The target was a type II toxin-antitoxin system PemK/MazF family toxin from Gammaproteobacteria.

Target sequence: MLKFQPKANTIVMCDFKGFIVPEMVKNRPALVIKKNNQNAKLVTILPISTTKPEPMSEMHIPIAGPIDGKEAWIKCDMLTTVCIERLDRLKIRKDNKNEWVVKSLEDETFELVKKTIAKYFNF

Starting nanobody, numbered sequentially along the chain: QVQLVESGGGLVQAGDSLRLSCAASGRTSNFFRSGWFRQALGKEREFVAVIYMNGDVTYYTDSVKGRFTISRDNAKNTVYLQMNSLKPEDTAVYYCARQRLAIFTGIKDESSYDYWGQGTQVTVSS

Predicted starting complex, target first:
């Protein structure tokens, strides 16, 4: 569990326990979009999923999975605010050891993500 | 697999315009971004321009800003580079490139791109 808000553009693990299908319901990577400035326990995120969207749209940004490099999608139509207690750092298996890593999108890609969210909301 | 074919190169005078095309053939899928690179004789290949999958997000190297415009036509699976006010310094082989998945390397890093065209020569005389 994280003790502090991750920065915008940080990729974290999120435990979606208690969500209901077709919501995200598994432990999955997520991209932090915004820290809540009024509540230090809240952040707004987008899930990253290996489930191919059907139908595919511009709201689904293809990404190499942050853990295994396999095809995944940032789902820009599923913006969600969660408590930081749902969040953890990414863990990658390397050389028979678990290694905690920090990953972020390059600035231009994160700008694309933000513009895609704005389009979804018709802003 | 995707094959990229550039066209539209040629010999022009300084101040002229050219439009390069990059048509994708074979099995087409969504792409994350598509770009143009160029390589002048005796130089390293360099980034020129990139367009992202939603088409509204573009970036250019400084030397071409305001003169070059990258665009796309999804129906034709084609990306264009409109090159205006050409200068002798723009003389190069122009390559199109396509990246299928976002990764953690930048737009100028050639290793970010999965598919490359064979190149088209642009020559700008004084």
């Amino acid at each position: 569990m994280l003790k502090f808000q991750p920065k915008a553009n940080t990729i974290v693990m999120c435990d979606f326990k208690g969500f209901i299908v077709p919501e995200m319901v598994k432990n999955r990577p997520a991209l932090v979009i915004k820290k809540n400035n009024q509540n230090a326990k809240l952040v707004t995120i987008l899930p990253i999923s290996t489930t191919k969207p059907e139908p595919m749209s511009e709201m689904h940004i293809p990404i190499a999975g942050p853990i295994d490099g396999k095809e995944a999608w940032i789902k820009c139509d599923m913006l969600t605010t969660v408590c930081i207690e749902r969040l953890d750092r990414l863990k990658i298996r390397k050389d028979n050891k678990n290694e905690w890593v920090v990953k972020s999108l390059e600035d231009e890609t994160f700008e694309l993500v933000k513009k895609t969210i704005a389009k979804y909301f018709n802003f | 697999q995707v094959q990229l074919v550039e066209s539209g190169g040629g010999l022009v005078q300084a101040g002229d315009s050219l439009r390069l095309s990059c048509a994708a053939s074979g099995r087409t899928s969504n792409f994350f971004r598509s770009g143009w690179f160029r390589q002048a004789l005796g130089k390293e290949r360099e980034f020129v321009a990139v367009i992202y999958m939603n088409g509204d997000v573009t970036y250019y190297t400084d030397s071409v800003k305001g003169r070059f415009t990258i665009s796309r036509d999804n129906a034709k699976n084609t990306v264009y580079l409109q090159m205006n006010s050409l200068k002798p310094e723009d003389t190069a082989v122009y390559y199109c490139a396509r990246q299928r998945l976002a990764i953690f390397t930048g737009i100028k890093d050639e290793s970010s791109y999965d598919y490359w065209g064979q190149g088209t020569q642009v020559t700008v005389s004084s």

All structures and effects on binding were computed, and none was measured.

## Round 1: positions 33 and 59

Predicted binding strength for the R33N/Y59W variant seemed far lower than for the running best, the starting design. The binder's Arg33 (CDR1) had formed a salt bridge with target Glu106, and its Tyr59 (CDR2) had rested against target Glu108. Neutral asparagine cannot pair charges, and tryptophan needs more room. Either could have mattered, but the variant's position was too uncertain to tell.

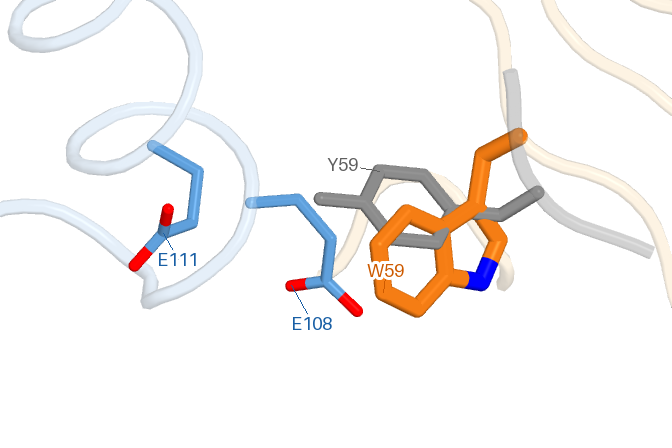
Y59W near target Glu108 and Glu111, with the old side chain gray, the new one orange and target residues blue. The close-ups each come from a single predicted structure, whose polar contacts are dashed; the text follows the consensus of the predictions, so the two can differ.

## Round 2: positions 52 and 106

Y52R with G106R yielded a binder predicted to grip the target much less firmly than the running best. The binder's Tyr52 had lain against Leu112 on a target helix, while Gly106 (CDR3) only grazed target Glu106. No reliable complex emerged. Putting a charge beside leucine was one plausible cost.

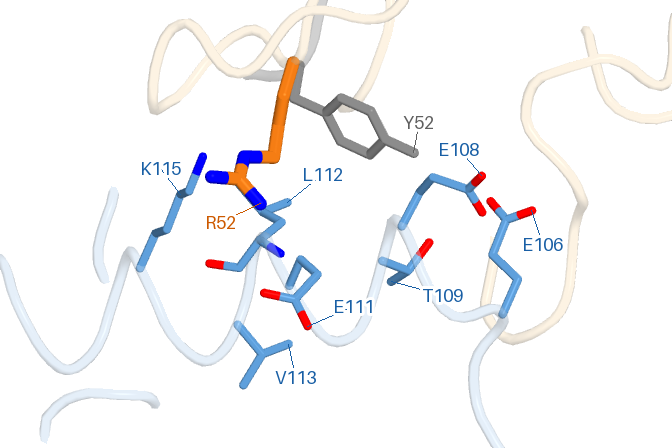
Y52R, overlaid on the earlier pose, near target Glu108, Thr109 and Leu112.

## Round 3: positions 101 and 104

Modelled affinity after L101E and F104S stood far below that of the running best. In CDR3, Leu101 had covered target Pro62, Ile63, Ala64 and Glu71, and Phe104 had nestled among target Ile11, Ile63, Pro66 and Lys103 to Leu105. The variant could not be placed reliably. Both substitutions removed hydrophobic surface, and the new glutamate may also have repelled target Glu71.

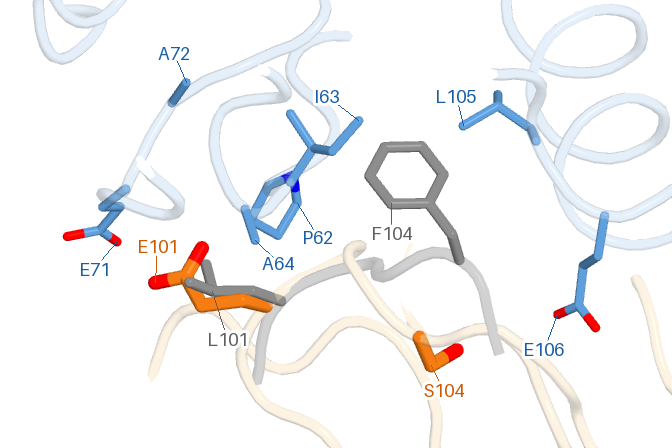
L101E and F104S, overlaid on the earlier pose, near target Ile63, Glu71 and Leu105.

## Round 4: positions 30 and 106

When N30F and G106R went into the binder, predicted affinity rose. Asn30 had only brushed target Met56, whereas Phe30 settled against Met56 and Ser57, a sensible pairing of an aromatic ring with methionine. The binder's Arg106 still only skimmed target Glu106, and its Leu101 lost contact with target Ala64. The ring was the more visible explanation, though neither substitution was tested alone. Both were carried forward.

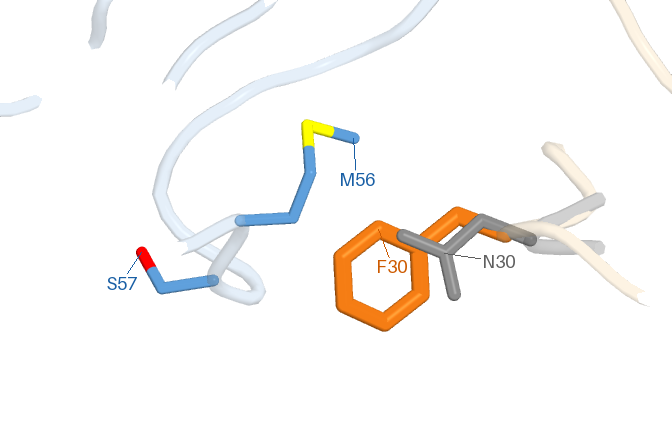
N30F beside target Met56 and Ser57.

## Round 5: positions 56 and 105

D56T with T105L: a much worse binder, by prediction. In the running best, Asp56 (CDR2) formed a salt bridge with target Lys119, and Thr105 (CDR3) made only glancing contact with target Glu106. The new binding mode was unresolved. Losing the charge pair may have hurt, as may placing leucine near an acid.

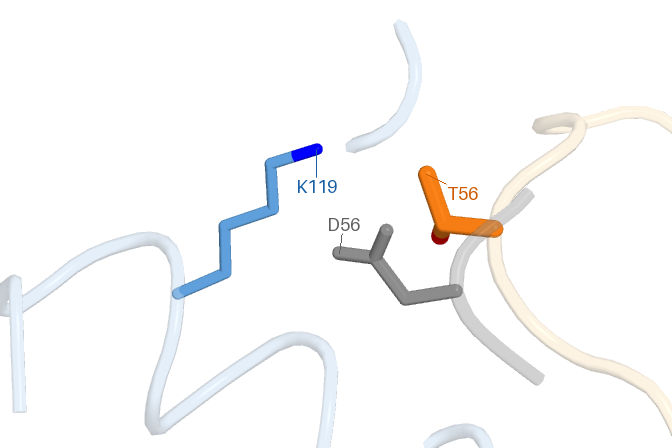
D56T beside target Lys119.

## Round 6: positions 54 and 104

The bottom line on N54Q with F104V was far poorer predicted binding. The binder's Asn54 had leaned on target Leu112, and Phe104 had occupied the patch around target Ile11, Ile63 and Leu105. Valine is hydrophobic but probably too small to span that patch, while glutamine's extra length may have crowded the helix. No dependable structure was available to check.

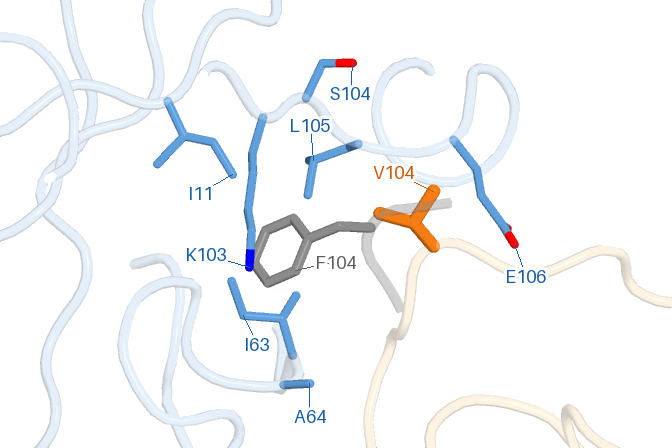
F104V among target Ile11, Ile63 and Leu105.

## Round 7: positions 104 and 106

Computed binding strength for the F104N/R106G variant seemed lower than for the running best. Small, polar asparagine replaced the ring that had reached target Ile11 and Leu105, the likelier cost, since the binder's Arg106 had hardly met target Glu106. The variant's placement remained uncertain.

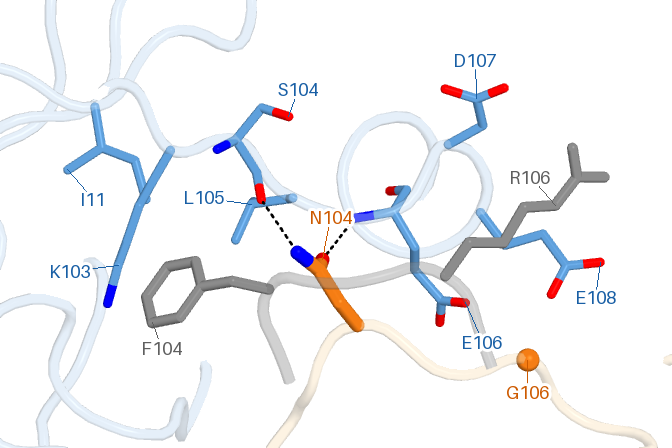
F104N and R106G near target Ile11, Leu105 and Glu106.

## Round 8: positions 53 and 103

M53W with I103L yielded a binder expected to hold the target far less firmly than the running best. The binder's Met53 had fitted against target Glu58, Ile61 and Pro62, whereas Ile103 had no consistent partner. A rigid tryptophan may not have fitted where flexible methionine did, though no trustworthy complex showed this.

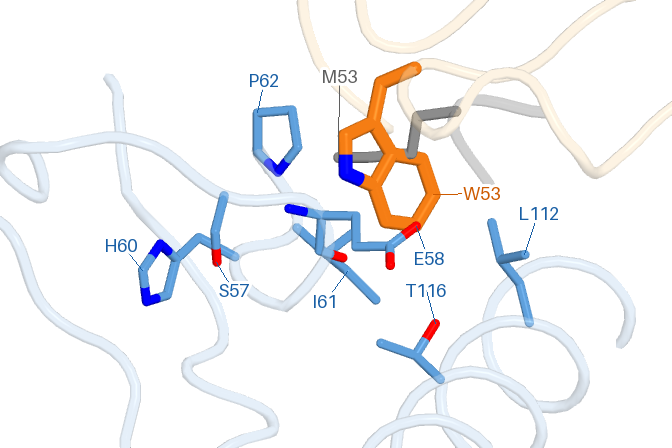
M53W near target Glu58, Ile61 and Pro62.

## Round 9: positions 30 and 100

Predicted affinity after F30I and R100Q stood well below that of the running best. The binder gave up both its flat ring against target Met56 and Ser57 and the charge with which Arg100 had paired with target Glu71. Either loss could explain why the model found no convincing arrangement.

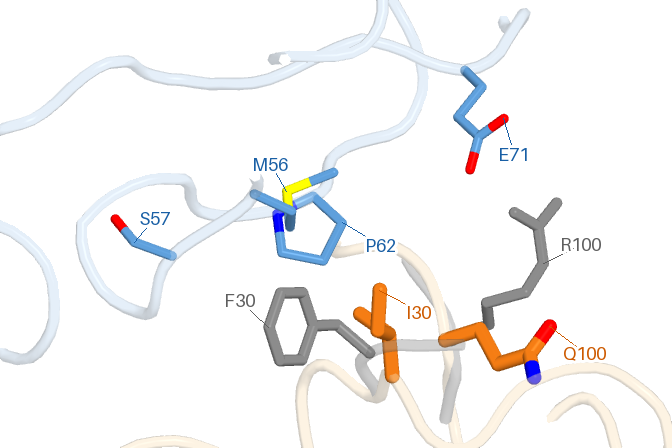
F30I and R100Q near target Met56, Ser57 and Glu71.

## Round 10: positions 32 and 102

With F32E and A102S in the binder, modelled affinity fell sharply. Phe32 had lain across target Ile61, Thr109 and Leu112, a largely nonpolar surface ill suited to glutamate. The binder's Ala102 had touched target Ile63 and made backbone-to-backbone hydrogen bonds with target Pro62 and Ala64. Serine could in principle keep those bonds, so the charge was the stronger suspect, but the complex was unresolved.

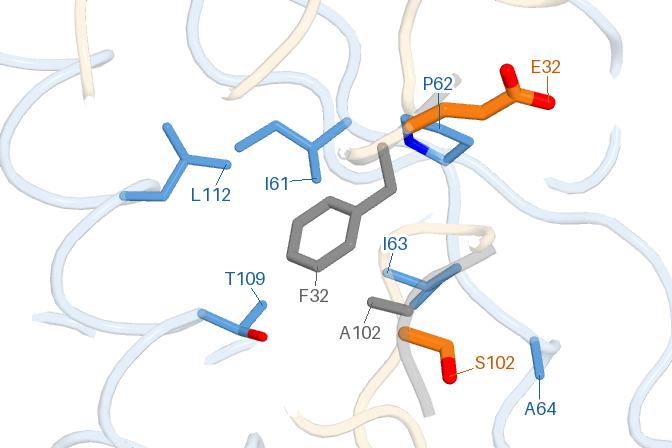
F32E and A102S, overlaid on the earlier pose, near target Ile61, Ile63 and Leu112.

## Round 11: positions 102 and 108

A102F with K108W: a far weaker binder in the prediction. The binder's Ala102 had sat close against the target strand at Pro62 to Ala64, where a ring could force the backbones apart. Tryptophan also removed the charge behind the salt bridge from binder Lys108 to target Glu108. The variant had no reliable placement.

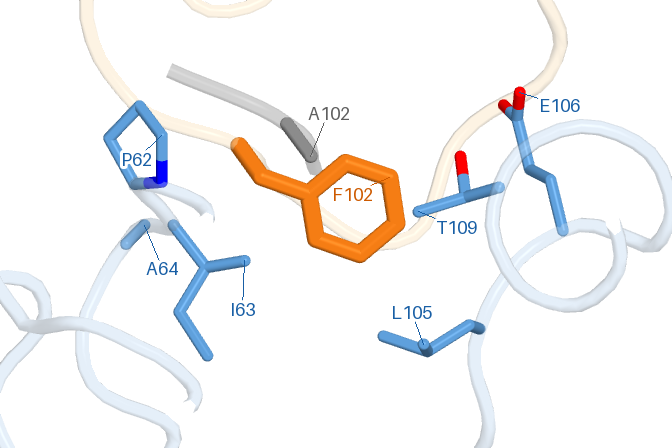
A102F near target Pro62, Ile63 and Ala64.

## Round 12: positions 30 and 104

For F30Y with F104N, the bottom line was much poorer computed binding, with no settled structure. Tyrosine kept a ring for target Met56 and Ser57 but added a hydroxyl. Asparagine again withdrew the binder's large hydrophobic group from target Ile11, Ile63 and Leu105, probably the greater disruption.

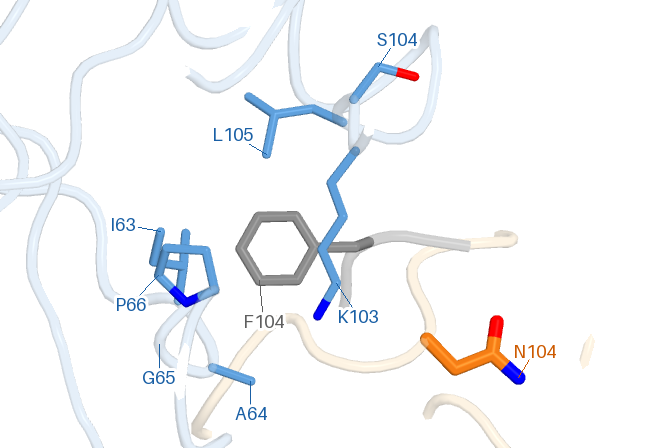
F104N, overlaid on the earlier pose, near target Ile63, Pro66 and Leu105.

## Round 13: positions 103 and 107

Predicted binding strength for the I103L/I107V variant seemed higher than for the running best. The binder's Leu103 now brushed target Ala64, where isoleucine had made no lasting contact. Val107 only grazed target Glu106, losing the hydrogen bond made by the Ile107 backbone. These contacts did not explain the gain. Both substitutions were kept, and the result pointed to M53W as the likelier problem in round 8.

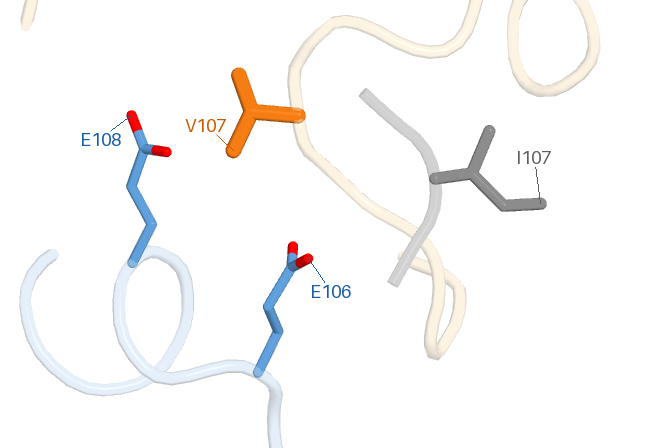
I107V near target Glu106 and Glu108, with the old binder overlaid on the new pose.

## Round 14: positions 55 and 103

G55L with L103G yielded a binder predicted to grip more firmly than the running best. Gly55 (CDR2) had no regular partner, but Leu55 reached target Glu58, Lys115, Thr116 and Lys119. Although three of these are charged, their carbon stems offer nonpolar surface to a leucine. Gly103 gave up only a faint contact with target Ala64.

Elsewhere, the binder's Asn54 gained packing and a hydrogen bond to the backbone of target Glu58, and the Val107 backbone bonded to target Glu106. Binder Phe30 lost target Ser57, and Met53 lost target Glu58 and Pro62. The new leucine contacts plausibly outweighed these losses, though glycine may also have helped CDR3 adjust. Both substitutions were carried forward.

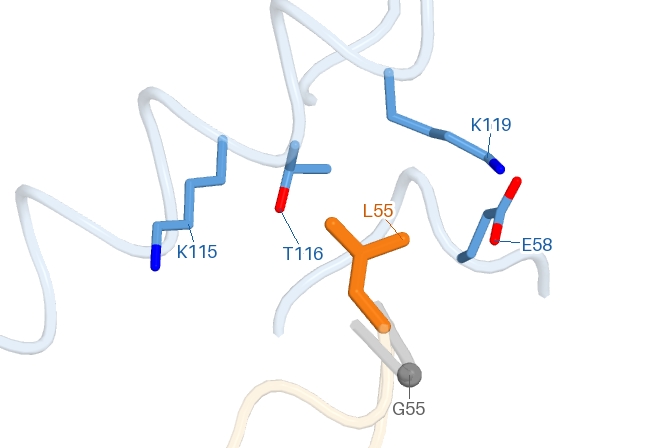
G55L among target Glu58, Lys115, Thr116 and Lys119.

## Round 15: positions 104 and 105

Expected affinity after F104G and T105V stood far below that of the running best. Both new residues made backbone hydrogen bonds to target Glu106, but the ring's contacts with target Ile11, Pro66 and Lys103 to Leu105 vanished. The binder's Val107 also lost its bond to target Glu106, and Val57 left target Lys115. The new bonds apparently could not repay the lost packing.

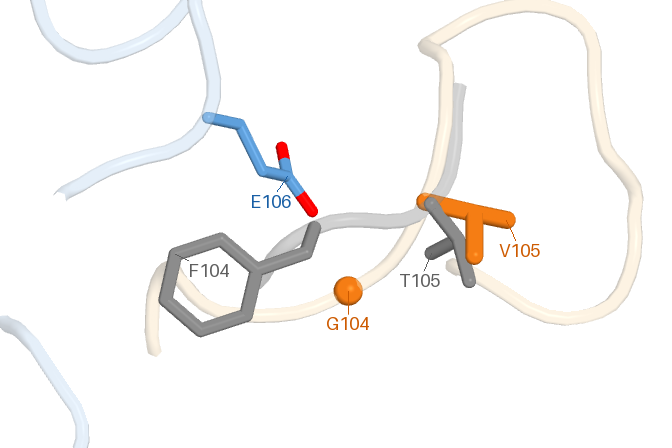
F104G and T105V near target Glu106, with the old binder overlaid on the new pose.

## Round 16: positions 32 and 105

When F32L and T105V entered the binder, predicted affinity dropped steeply. Leu32 touched target Pro62 instead of Ile61 and Thr109, while Val105, like threonine, only skimmed target Glu106. The binder's Tyr52 gained contact with target Glu108 and a hydrogen bond to Thr109, and Leu55 reached target Leu112. However, Phe30 left target Met56, and Asn54 lost its hydrogen bond to target Thr116. The ring at position 32 may have kept both loops seated, though T105V could share the blame.

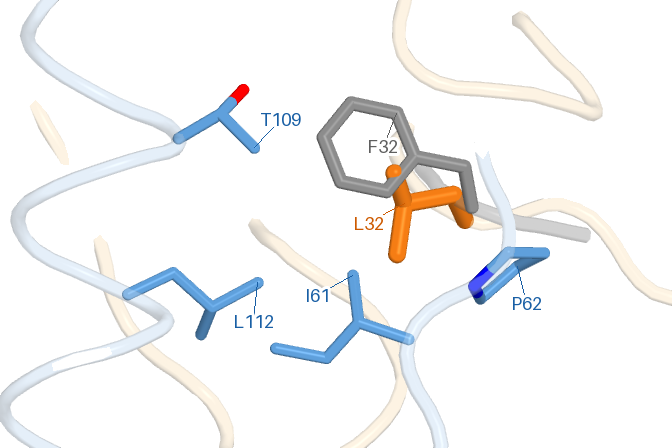
F32L near target Ile61, Pro62 and Thr109.

## Round 17: positions 100 and 102

R100F with A102K: a much poorer binder, as modelled. Phenylalanine could not reproduce the salt bridge from binder Arg100 to target Glu71, and lysine brought bulk and charge to the close backbone pairing with target Pro62 and Ala64. Both were plausible causes, but the variant could not be positioned with confidence.

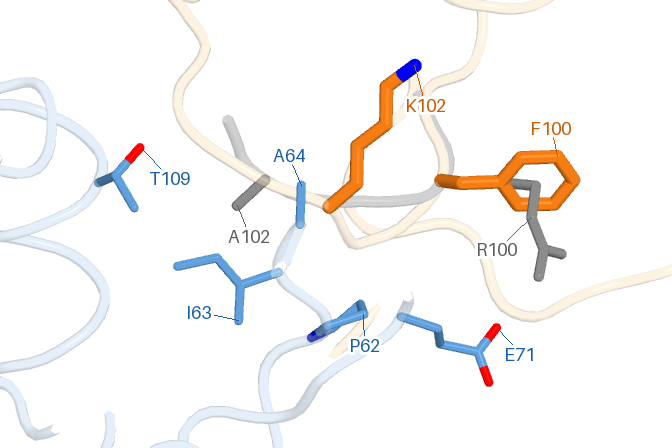
R100F and A102K, overlaid on the earlier pose, near target Pro62, Ala64 and Glu71.

## The final design

The overall best came from round 14 and differed from the start by N30F, G55L, I103G, G106R and I107V. It was predicted to bind far better than the start, with a confidently modelled interface.

Final sequence: QVQLVESGGGLVQAGDSLRLSCAASGRTSFFFRSGWFRQALGKEREFVAVIYMNLDVTYYTDSVKGRFTISRDNAKNTVYLQMNSLKPEDTAVYYCARQRLAGFTRVKDESSYDYWGQGTQVTVSS

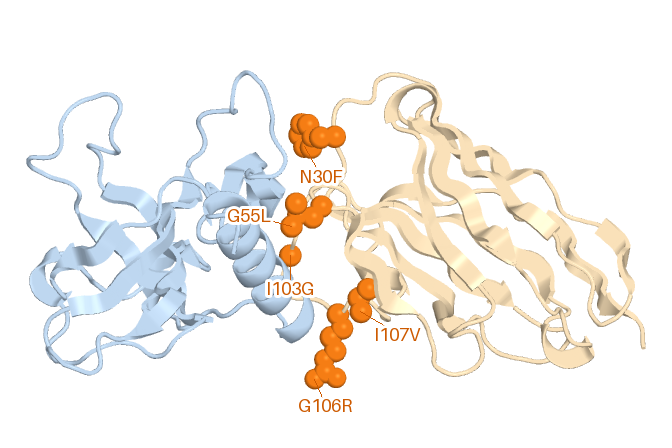
The whole final complex, with the target pale blue, the binder pale orange and side chains that differ from the start as orange spheres.

The predictions favored a CDR3 fitted closely to the target's Pro62 to Ala64 strand, with hydrophobic Leu101 covering it and small Ala102 pairing with its backbone. They favored a large aromatic at binder position 104, against target Ile11, Pro66 and Leu105. They also favored arginines at binder positions 33 and 100, opposite target Glu106 and Glu71.

In CDR1, the preferred design had Phe32 on target Ile61 and Thr109, and Phe30 among target Lys52, Met56, Pro62, Glu71 and Trp73. In CDR2, Tyr52, Asn54, Leu55 and Val57 covered the target helix from Leu112 to Lys119, combining nonpolar packing with hydrogen bonds from Asn54. Binder position 103 tolerated very different sizes.

Because substitutions came in pairs, these preferences were inferences. On that footing, the predictions argued against shrinking the binder's phenylalanines, enlarging Ala102, removing salt bridges or placing charges on the target's hydrophobic patches.